The target is a BLUF domain-containing protein.

Target sequence: MKLTRLIYASTLAEPMSKADVEQILAASRQRNNDLGITGYLCVSPSHALQCLEGGRHSVNKLYNHIVRDSRHADVTLLRYIEAWRRLFPVWDMGFTPDLSTAAPQSARWHDESGFNPYLVESDLVENVIEALCERSERVELRA

Starting nanobody, numbered sequentially along its chain: QVQLQESGGGLVQPGGSLRLSCAASGTTLSYSLLGWYRQAPGKERELVASIGVRGFIIYAESVEGRFTISRDNVKNTLYLQMNSLKPEDTAMYYCRDFYTDSWGQGTQVTVSS

Predicted structure:
Amino acid sequence: MKLTRLIYASTLAEPMSKADVEQILAASRQRNNDLGITGYLCVSPSHALQCLEGGRHSVNKLYNHIVRDSRHADVTLLRYIEAWRRLFPVWDMGFTPDLSTAAPQSARWHDESGFNPYLVESDLVENVIEALCERSERVELRA
Amino acid sequence: QVQLQESGGGLVQPGGSLRLSCAASGTTLSYSLLGWYRQAPGKERELVASIGVRGFIIYAESVEGRFTISRDNVKNTLYLQMNSLKPEDTAMYYCRDFYTDSWGQGTQVTVSS
Repeated sequence: MKLTRLIYASTLAEPMSKADVEQILAASRQRNNDLGITGYLCVSPSHALQCLEGGRHSVNKLYNHIVRDSRHADVTLLRYIEAWRRLFPVWDMGFTPDLSTAAPQSARWHDESGFNPYLVESDLVENVIEALCERSERVELRA
Repeated sequence: QVQLQESGGGLVQPGGSLRLSCAASGTTLSYSLLGWYRQAPGKERELVASIGVRGFIIYAESVEGRFTISRDNVKNTLYLQMNSLKPEDTAMYYCRDFYTDSWGQGTQVTVSS
């Protein structure tokens, strides 16, 4: 079945901790499962990068809701495509205290504050978010 | 001290095949983001194919179905198998490792009769 894959970056209104991300996971897991949405959300104190995969209507409805969330601003769509296979087969979340240590290195993607997800070319953004998933701390609910 | 060395370029007729190699020293290509780029005379360097940390592969539309990127972790080498070559594929081909922010010096591919 053909899927919609949507990837965006955003700037957090206030710095987030790993505990804040755990709270987002608790609130989002059932909803994403019910909607058939998988993906990955990487959070650092300053930025988020997220991939959403699922049915077109569900992904767009969730994205429109995400854009209105006051916990972040400057939500910028980096990629929107049709795909035949999921990049992320389940819903997963990660946290890194510093995106610059988790991200692949390219002078093109860095500014004076370090790695800037807004600078990633759209034709490499899947590779970048895949790398963040592998290199960031996986967030799980506490027992 | 990181060094990437491309090889396998050359002159080939349309419809032919070549296999490019990129051997690495001073770094390990395992679980890295790697890419092949090309630059034709008078044009900007463009992405041809990439292989991600977990193995997700991206191809430029112009080469999809004809080119195959792969990584051999034992030999510490990145490959680009190029089939059904066209004159438009004529370019200098470069490998890149995004974790060391490194480029090779390039290998020339020329497709002409």

All structures and binding outcomes here are computational predictions, and none comes from an experiment.

## Mutant 1: V53N+I58V

Problem: In the binder's CDR2 loop, Val53 rests against target Ala131 and Glu134 and makes a backbone hydrogen bond to Glu130. Binder Ile58 touches target Asn127. If we make V53N+I58V, do we lose affinity?

Solution: Yes, predicted affinity falls sharply, and we keep the starting design. No reliable binding pose emerges, so the contacts cannot tell us which replacement is responsible.

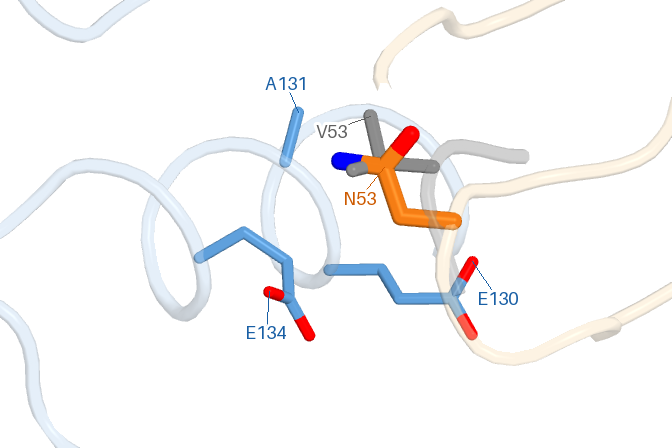
V53N, with the old side chain in gray, the new one in orange, and target Glu130, Ala131 and Glu134 in blue. Throughout, dashed lines are the polar contacts of just the one model drawn; the discussion ignores those that don't recur across predictions.

## Mutant 2: G52S+R96V

Problem: Binder Gly52 grazes target Asn127 and Glu130, while Arg96 in CDR3 hydrogen-bonds to target Ser106. Is G52S+R96V an upgrade for binding?

Solution: No, it is a predicted downgrade, and we discard it. Ser52 hydrogen-bonds to target Glu130, and Val96 has no lasting contact. New hydrogen bonds form elsewhere, including binder Tyr37 to target Arg108, but binder Val53 loses contacts with the target helix. Neither replacement can be blamed alone.

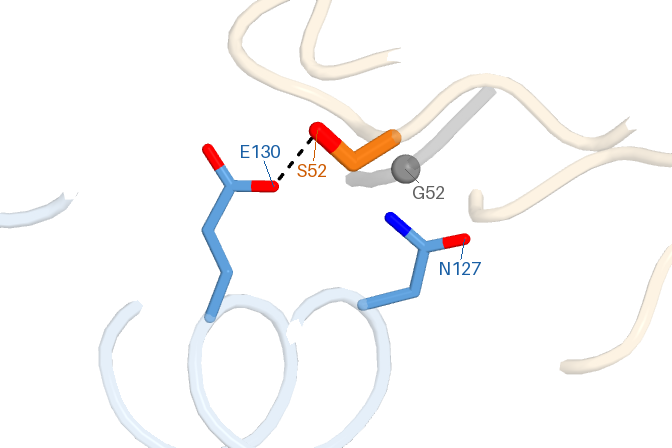
G52S beside target Asn127 and Glu130.

## Mutant 3: I58V

Problem: Binder Ile58 lies against target Asn127. Does I58V by itself reduce binding?

Solution: No, it increases predicted binding, and this mutant becomes the best design so far. Valine, one carbon smaller, only brushes target Asp123 and Asn127. No added bond explains the gain, though less bulk may let CDR2 settle more comfortably.

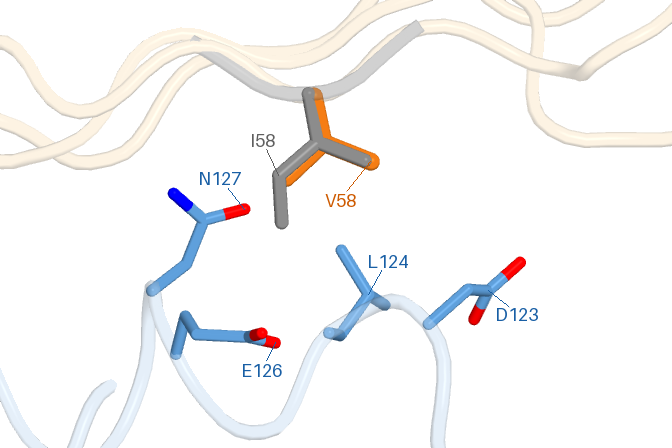
I58V with target Asp123, Leu124, Glu126 and Asn127.

## Mutant 4: G52Y

Problem: Binder Gly52 makes only faint contact with target Asn127 and Glu130. Does the G52Y mutant bind less well than the best design so far?

Solution: Yes, it is predicted to bind far less well, so glycine stays. No trustworthy pose is found. A likely reason is that an aromatic ring has no room this close to the target helix.

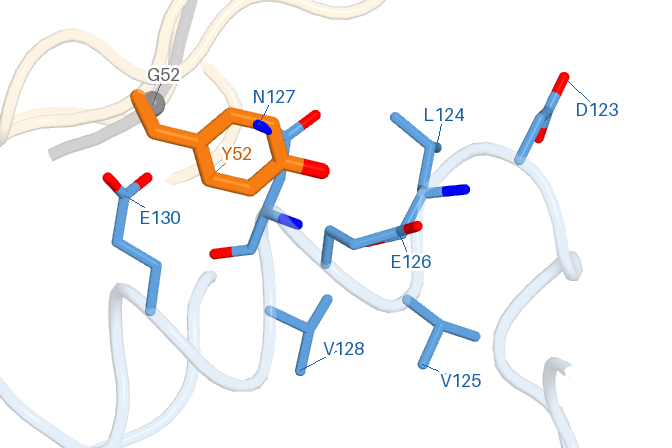
G52Y laid onto the earlier design's pose, with target Asp123 through Val128 and Glu130.

## Mutant 5: R96L

Problem: Binder Arg96 hydrogen-bonds to Ser106 in a target loop. Is R96L likely to make the binder stickier?

Solution: Yes, it is predicted to be stickier, and R96L joins I58V. Leu96 only skims target Arg108, but binder Tyr37 now hydrogen-bonds to that arginine. Binder Phe98 pairs backbones with target Ser106, and binder Leu33 trades target Pro104 for Trp109. Removing a positive charge near Arg108 plausibly lets the target loop fit more closely. Mutant 2 gains these hydrogen bonds too, so its loss may come from Ser52 or from valine fitting less well.

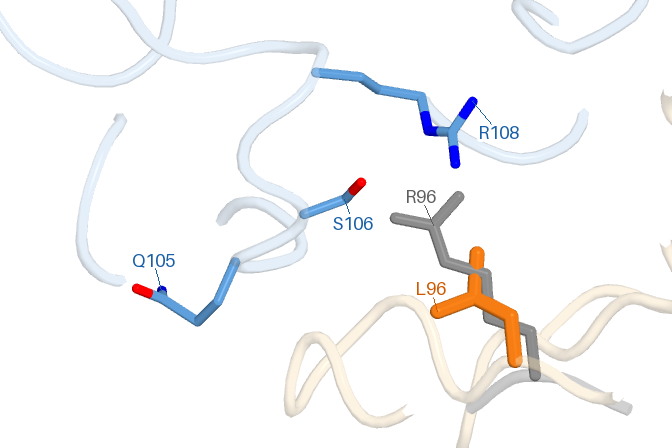
R96L near target Gln105, Ser106 and Arg108.

## Mutant 6: V53N

Problem: Binder Val53 sits against target Ala131 and Glu134, with its backbone bonded to Glu130. How does V53N alone affect the thermodynamic favourability of binding?

Solution: Computed favourability drops steeply, so valine stays. Asn53 still touches Glu134 and hydrogen-bonds to the backbone of Ala131, but binder Arg54 loses its salt bridge to target Glu134. The new bond probably cannot repay that loss and the missing nonpolar packing. This also points to V53N as the trouble in mutant 1.

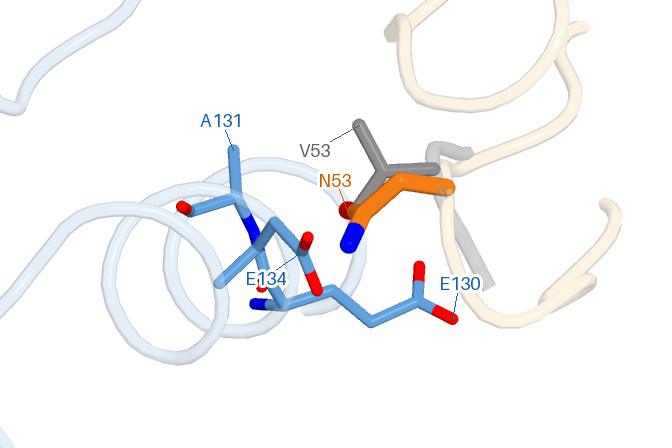
V53N against target Glu130, Ala131 and Glu134.

## Mutant 7: F56R+Y99L

Problem: In CDR2, Phe56 rests on target Leu87 and Glu126. In CDR3, Tyr99 contacts target Pro104, Ala131 and Arg135 and pairs backbones with Gln105. If we make F56R+Y99L, do we lose affinity?

Solution: No, we gain predicted affinity, and both replacements carry forward. Arg56 forms a salt bridge with target Glu126, although the target's positive Arg5 and Arg79 are close. Leu99 keeps the Pro104, Arg135 and Gln105 contacts. The salt bridge may outweigh the loss of CDR2 backbone bonds to target Glu130, but the credit belongs to the pair.

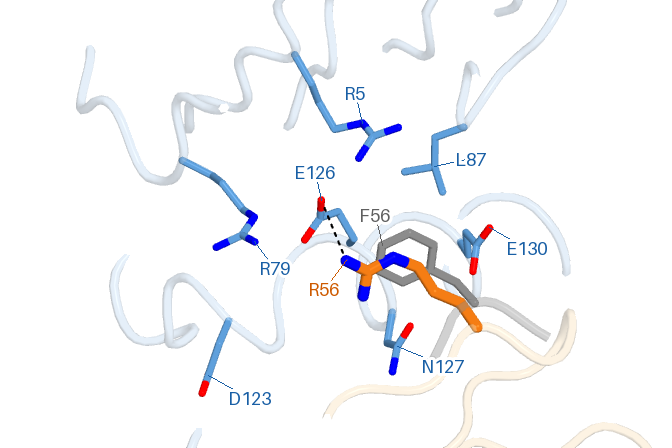
F56R among target Arg5, Arg79, Leu87 and Glu126.

## Mutant 8: G52Q

Problem: Binder Gly52 now just brushes target Asn127. Is G52Q an upgrade over the best design so far?

Solution: No, it is a large predicted downgrade with no dependable pose, and we drop it. Flexible glutamine fails as tyrosine does, suggesting that this position needs glycine's small size or backbone freedom.

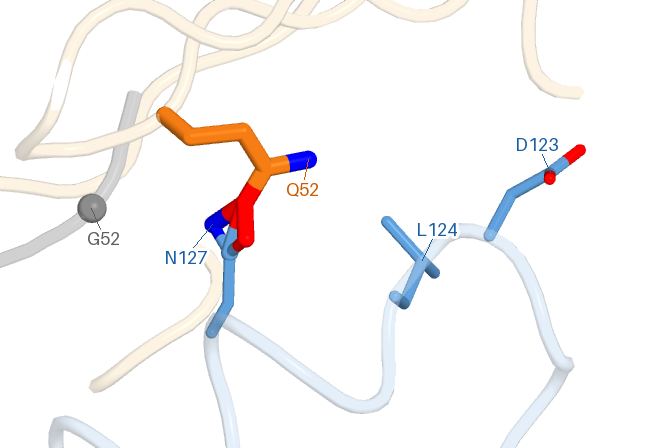
G52Q with target Asp123, Leu124 and Asn127.

## Mutant 9: V58K

Problem: Binder Val58 now leans on the negatively charged target Asp123. Does V58K reduce binding?

Solution: Yes, it greatly reduces predicted binding, so Val58 remains. Lys58 touches Asp123 without forming a salt bridge and comes near target Arg79. Repulsion is a plausible cause: an acidic neighbour does not guarantee a good site for a positive charge.

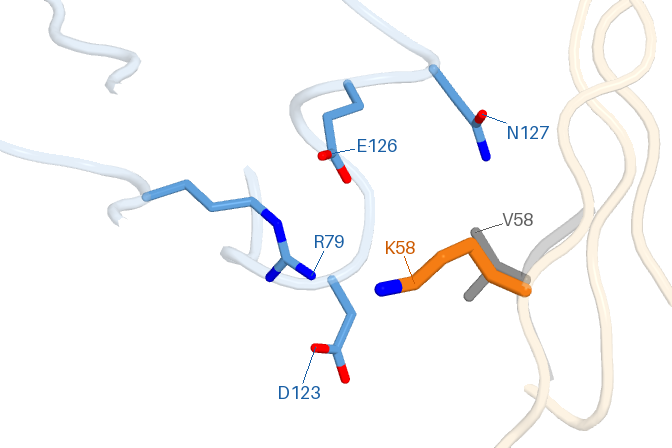
V58K near target Arg79 and Asp123.

## Mutant 10: R56E

Problem: Binder Arg56 pairs with target Glu126 while lying close to target Arg5 and Arg79. Does the charge-reversed R56E mutant bind less well?

Solution: Yes, it is modelled as binding much less well, and we reject it. Glu56 finds a salt bridge with target Arg85, but gives up Glu126 and approaches the negative target Glu130. The helix's acidic residues appear to matter more here than the nearby arginines.

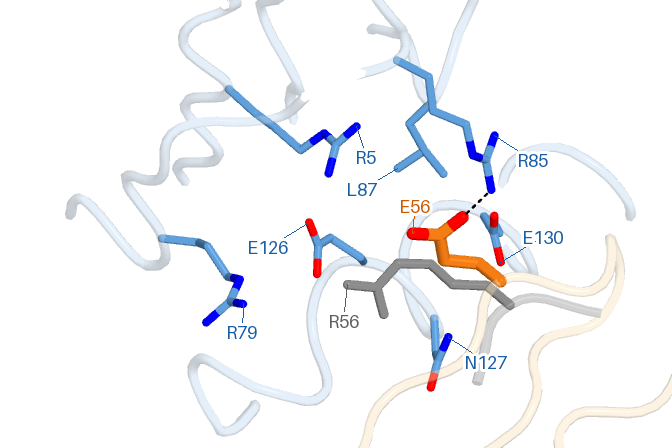
R56E amid target Arg5, Arg79, Arg85, Glu126 and Glu130.

## Mutant 11: F98Y

Problem: Phe98 in CDR3 nestles against target Ser106, Trp109 and Leu124 and pairs backbones with Gln105 and Ser106. Is F98Y likely to make the binder stickier?

Solution: No, predicted binding is about the same, so we retain Phe98. Tyr98 preserves the backbone bonds and the Trp109 contact while exchanging target Leu124 for Arg108. Either ring seems able to fill this site.

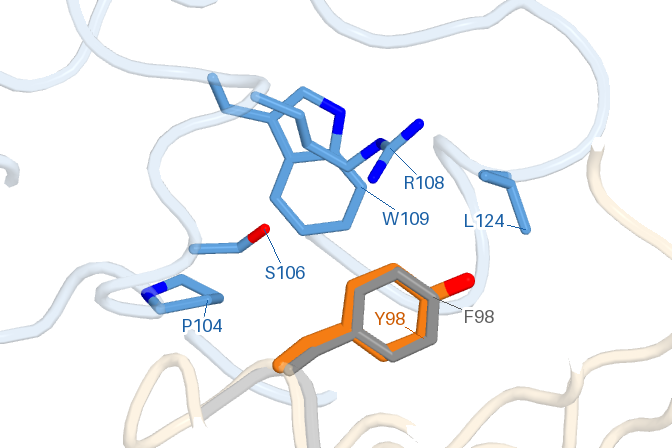
F98Y with target Ser106, Arg108, Trp109 and Leu124.

## Mutant 12: V58I+L99N

Problem: Binder Val58 touches target Asp123, and binder Leu99 lies against target Pro104 and Arg135. How does V58I+L99N affect the thermodynamic favourability of binding?

Solution: It is predicted to go down, and neither replacement is kept. Ile58 contacts target Leu124 instead, while Asn99 holds only its backbone bond to target Gln105. Both the restored bulk at 58 and the lost packing at 99 could contribute.

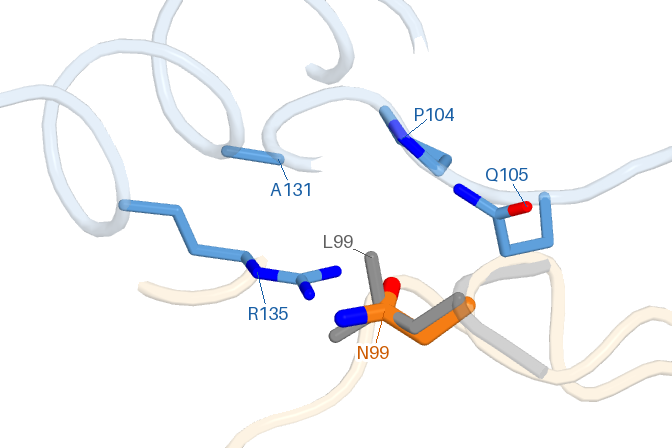
L99N beside target Pro104, Gln105 and Arg135.

## Mutant 13: F98L+D101E

Problem: Binder Phe98 pairs backbones with the target loop and touches target Trp109 and Leu124. Nearby in CDR3, Asp101 contacts target Gln105 and Ser106 and bonds to the backbone of Ala107. If we make F98L+D101E, do we lose affinity?

Solution: Yes, computed affinity falls a long way, and we discard both. Leu98 retains only Trp109, while Glu101 adds hydrogen bonds to target Ser106 and the Arg108 backbone. These may not compensate for the lost ring and backbone pairing at 98, though neither replacement is tested alone.

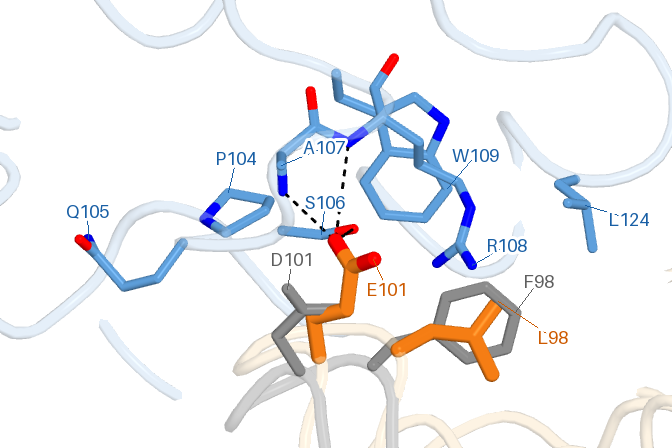
F98L+D101E along target Pro104 through Trp109, with Leu124.

## Mutant 14: R56I

Problem: Binder Arg56 makes a salt bridge to target Glu126 and a backbone bond to target Asn127. Is the uncharged R56I an upgrade?

Solution: No, it is a predicted downgrade, so arginine stays. Ile56 lies against target Leu87, Asn127 and Glu130 but makes neither bond. The penalty is milder than with glutamate, consistent with a preference for positive charge here.

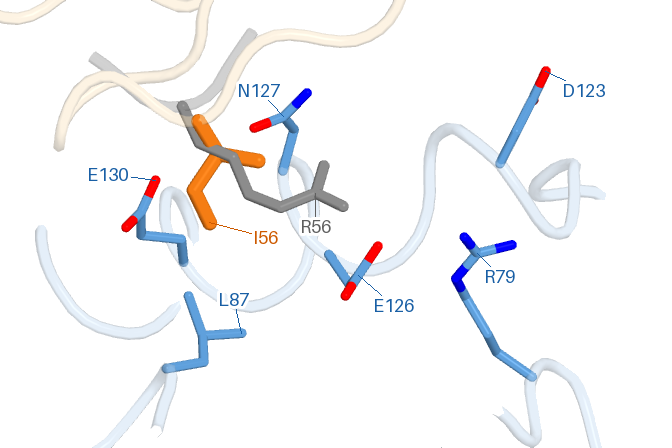
R56I with target Leu87, Glu126, Asn127 and Glu130.

## Mutant 15: S50E

Problem: Ser50 in CDR2 hydrogen-bonds to target Asn127. Does S50E reduce binding?

Solution: Yes, it strongly reduces modelled binding, and serine is kept. Glu50 still bonds to Asn127, but binder Phe98 loses contact with target Leu124. The longer, charged side chain may crowd the interface and be costly to shield from water.

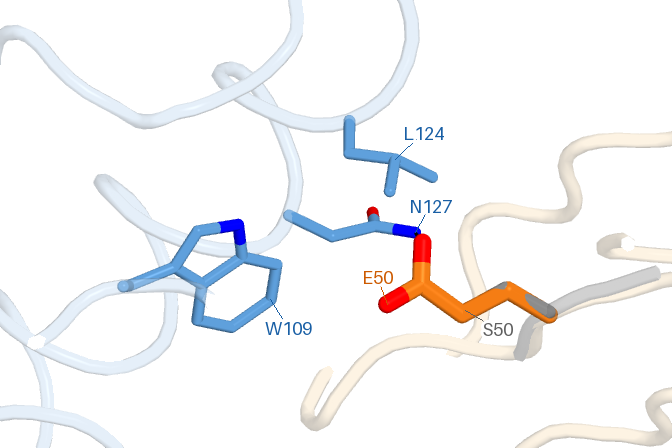
S50E near target Trp109, Leu124 and Asn127.

## What this target wants

The best design overall carries F56R+I58V+R96L+Y99L. It is predicted to bind far better than the starting nanobody, with a confidently modelled interface.

Final sequence: QVQLQESGGGLVQPGGSLRLSCAASGTTLSYSLLGWYRQAPGKERELVASIGVRGRIVYAESVEGRFTISRDNVKNTLYLQMNSLKPEDTAMYYCLDFLTDSWGQGTQVTVSS

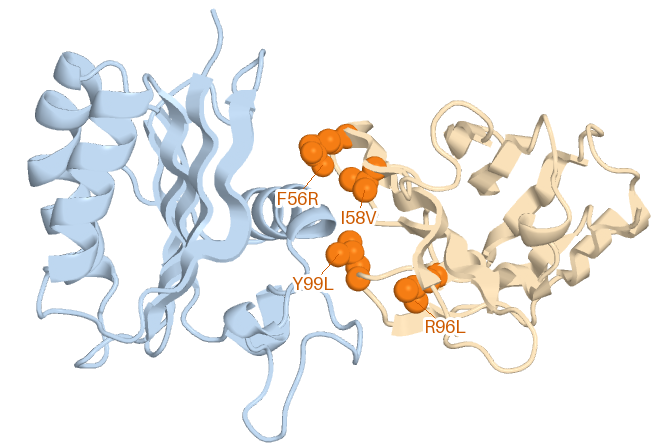
The final complex, with the target in pale blue, the binder in pale orange and the replaced side chains as orange spheres.

The predictions favor a binder that holds two surfaces of the target. Against the helix from Asp123 to Arg135, CDR2 does best with a small hydrogen-bonding serine at 50, glycine at 52, and compact, nonpolar valines at 53 and 58. Binder Arg54 and Arg56 supply positive partners for target Glu134 and Glu126.

Against the target loop from Pro104 to Trp109, the predictions favor an aromatic ring at binder position 98, backbone pairing through 98 and 99, and a nonpolar leucine at 99. They also prefer uncharged leucine to arginine at 96, with binder Tyr37 bonding to target Arg108.

They argue against larger side chains at binder position 52, glutamate at 50 or 56, asparagine at 53 and lysine at 58. A new hydrogen bond or salt bridge is not enough by itself, since several mutants gain one and are still predicted to bind worse.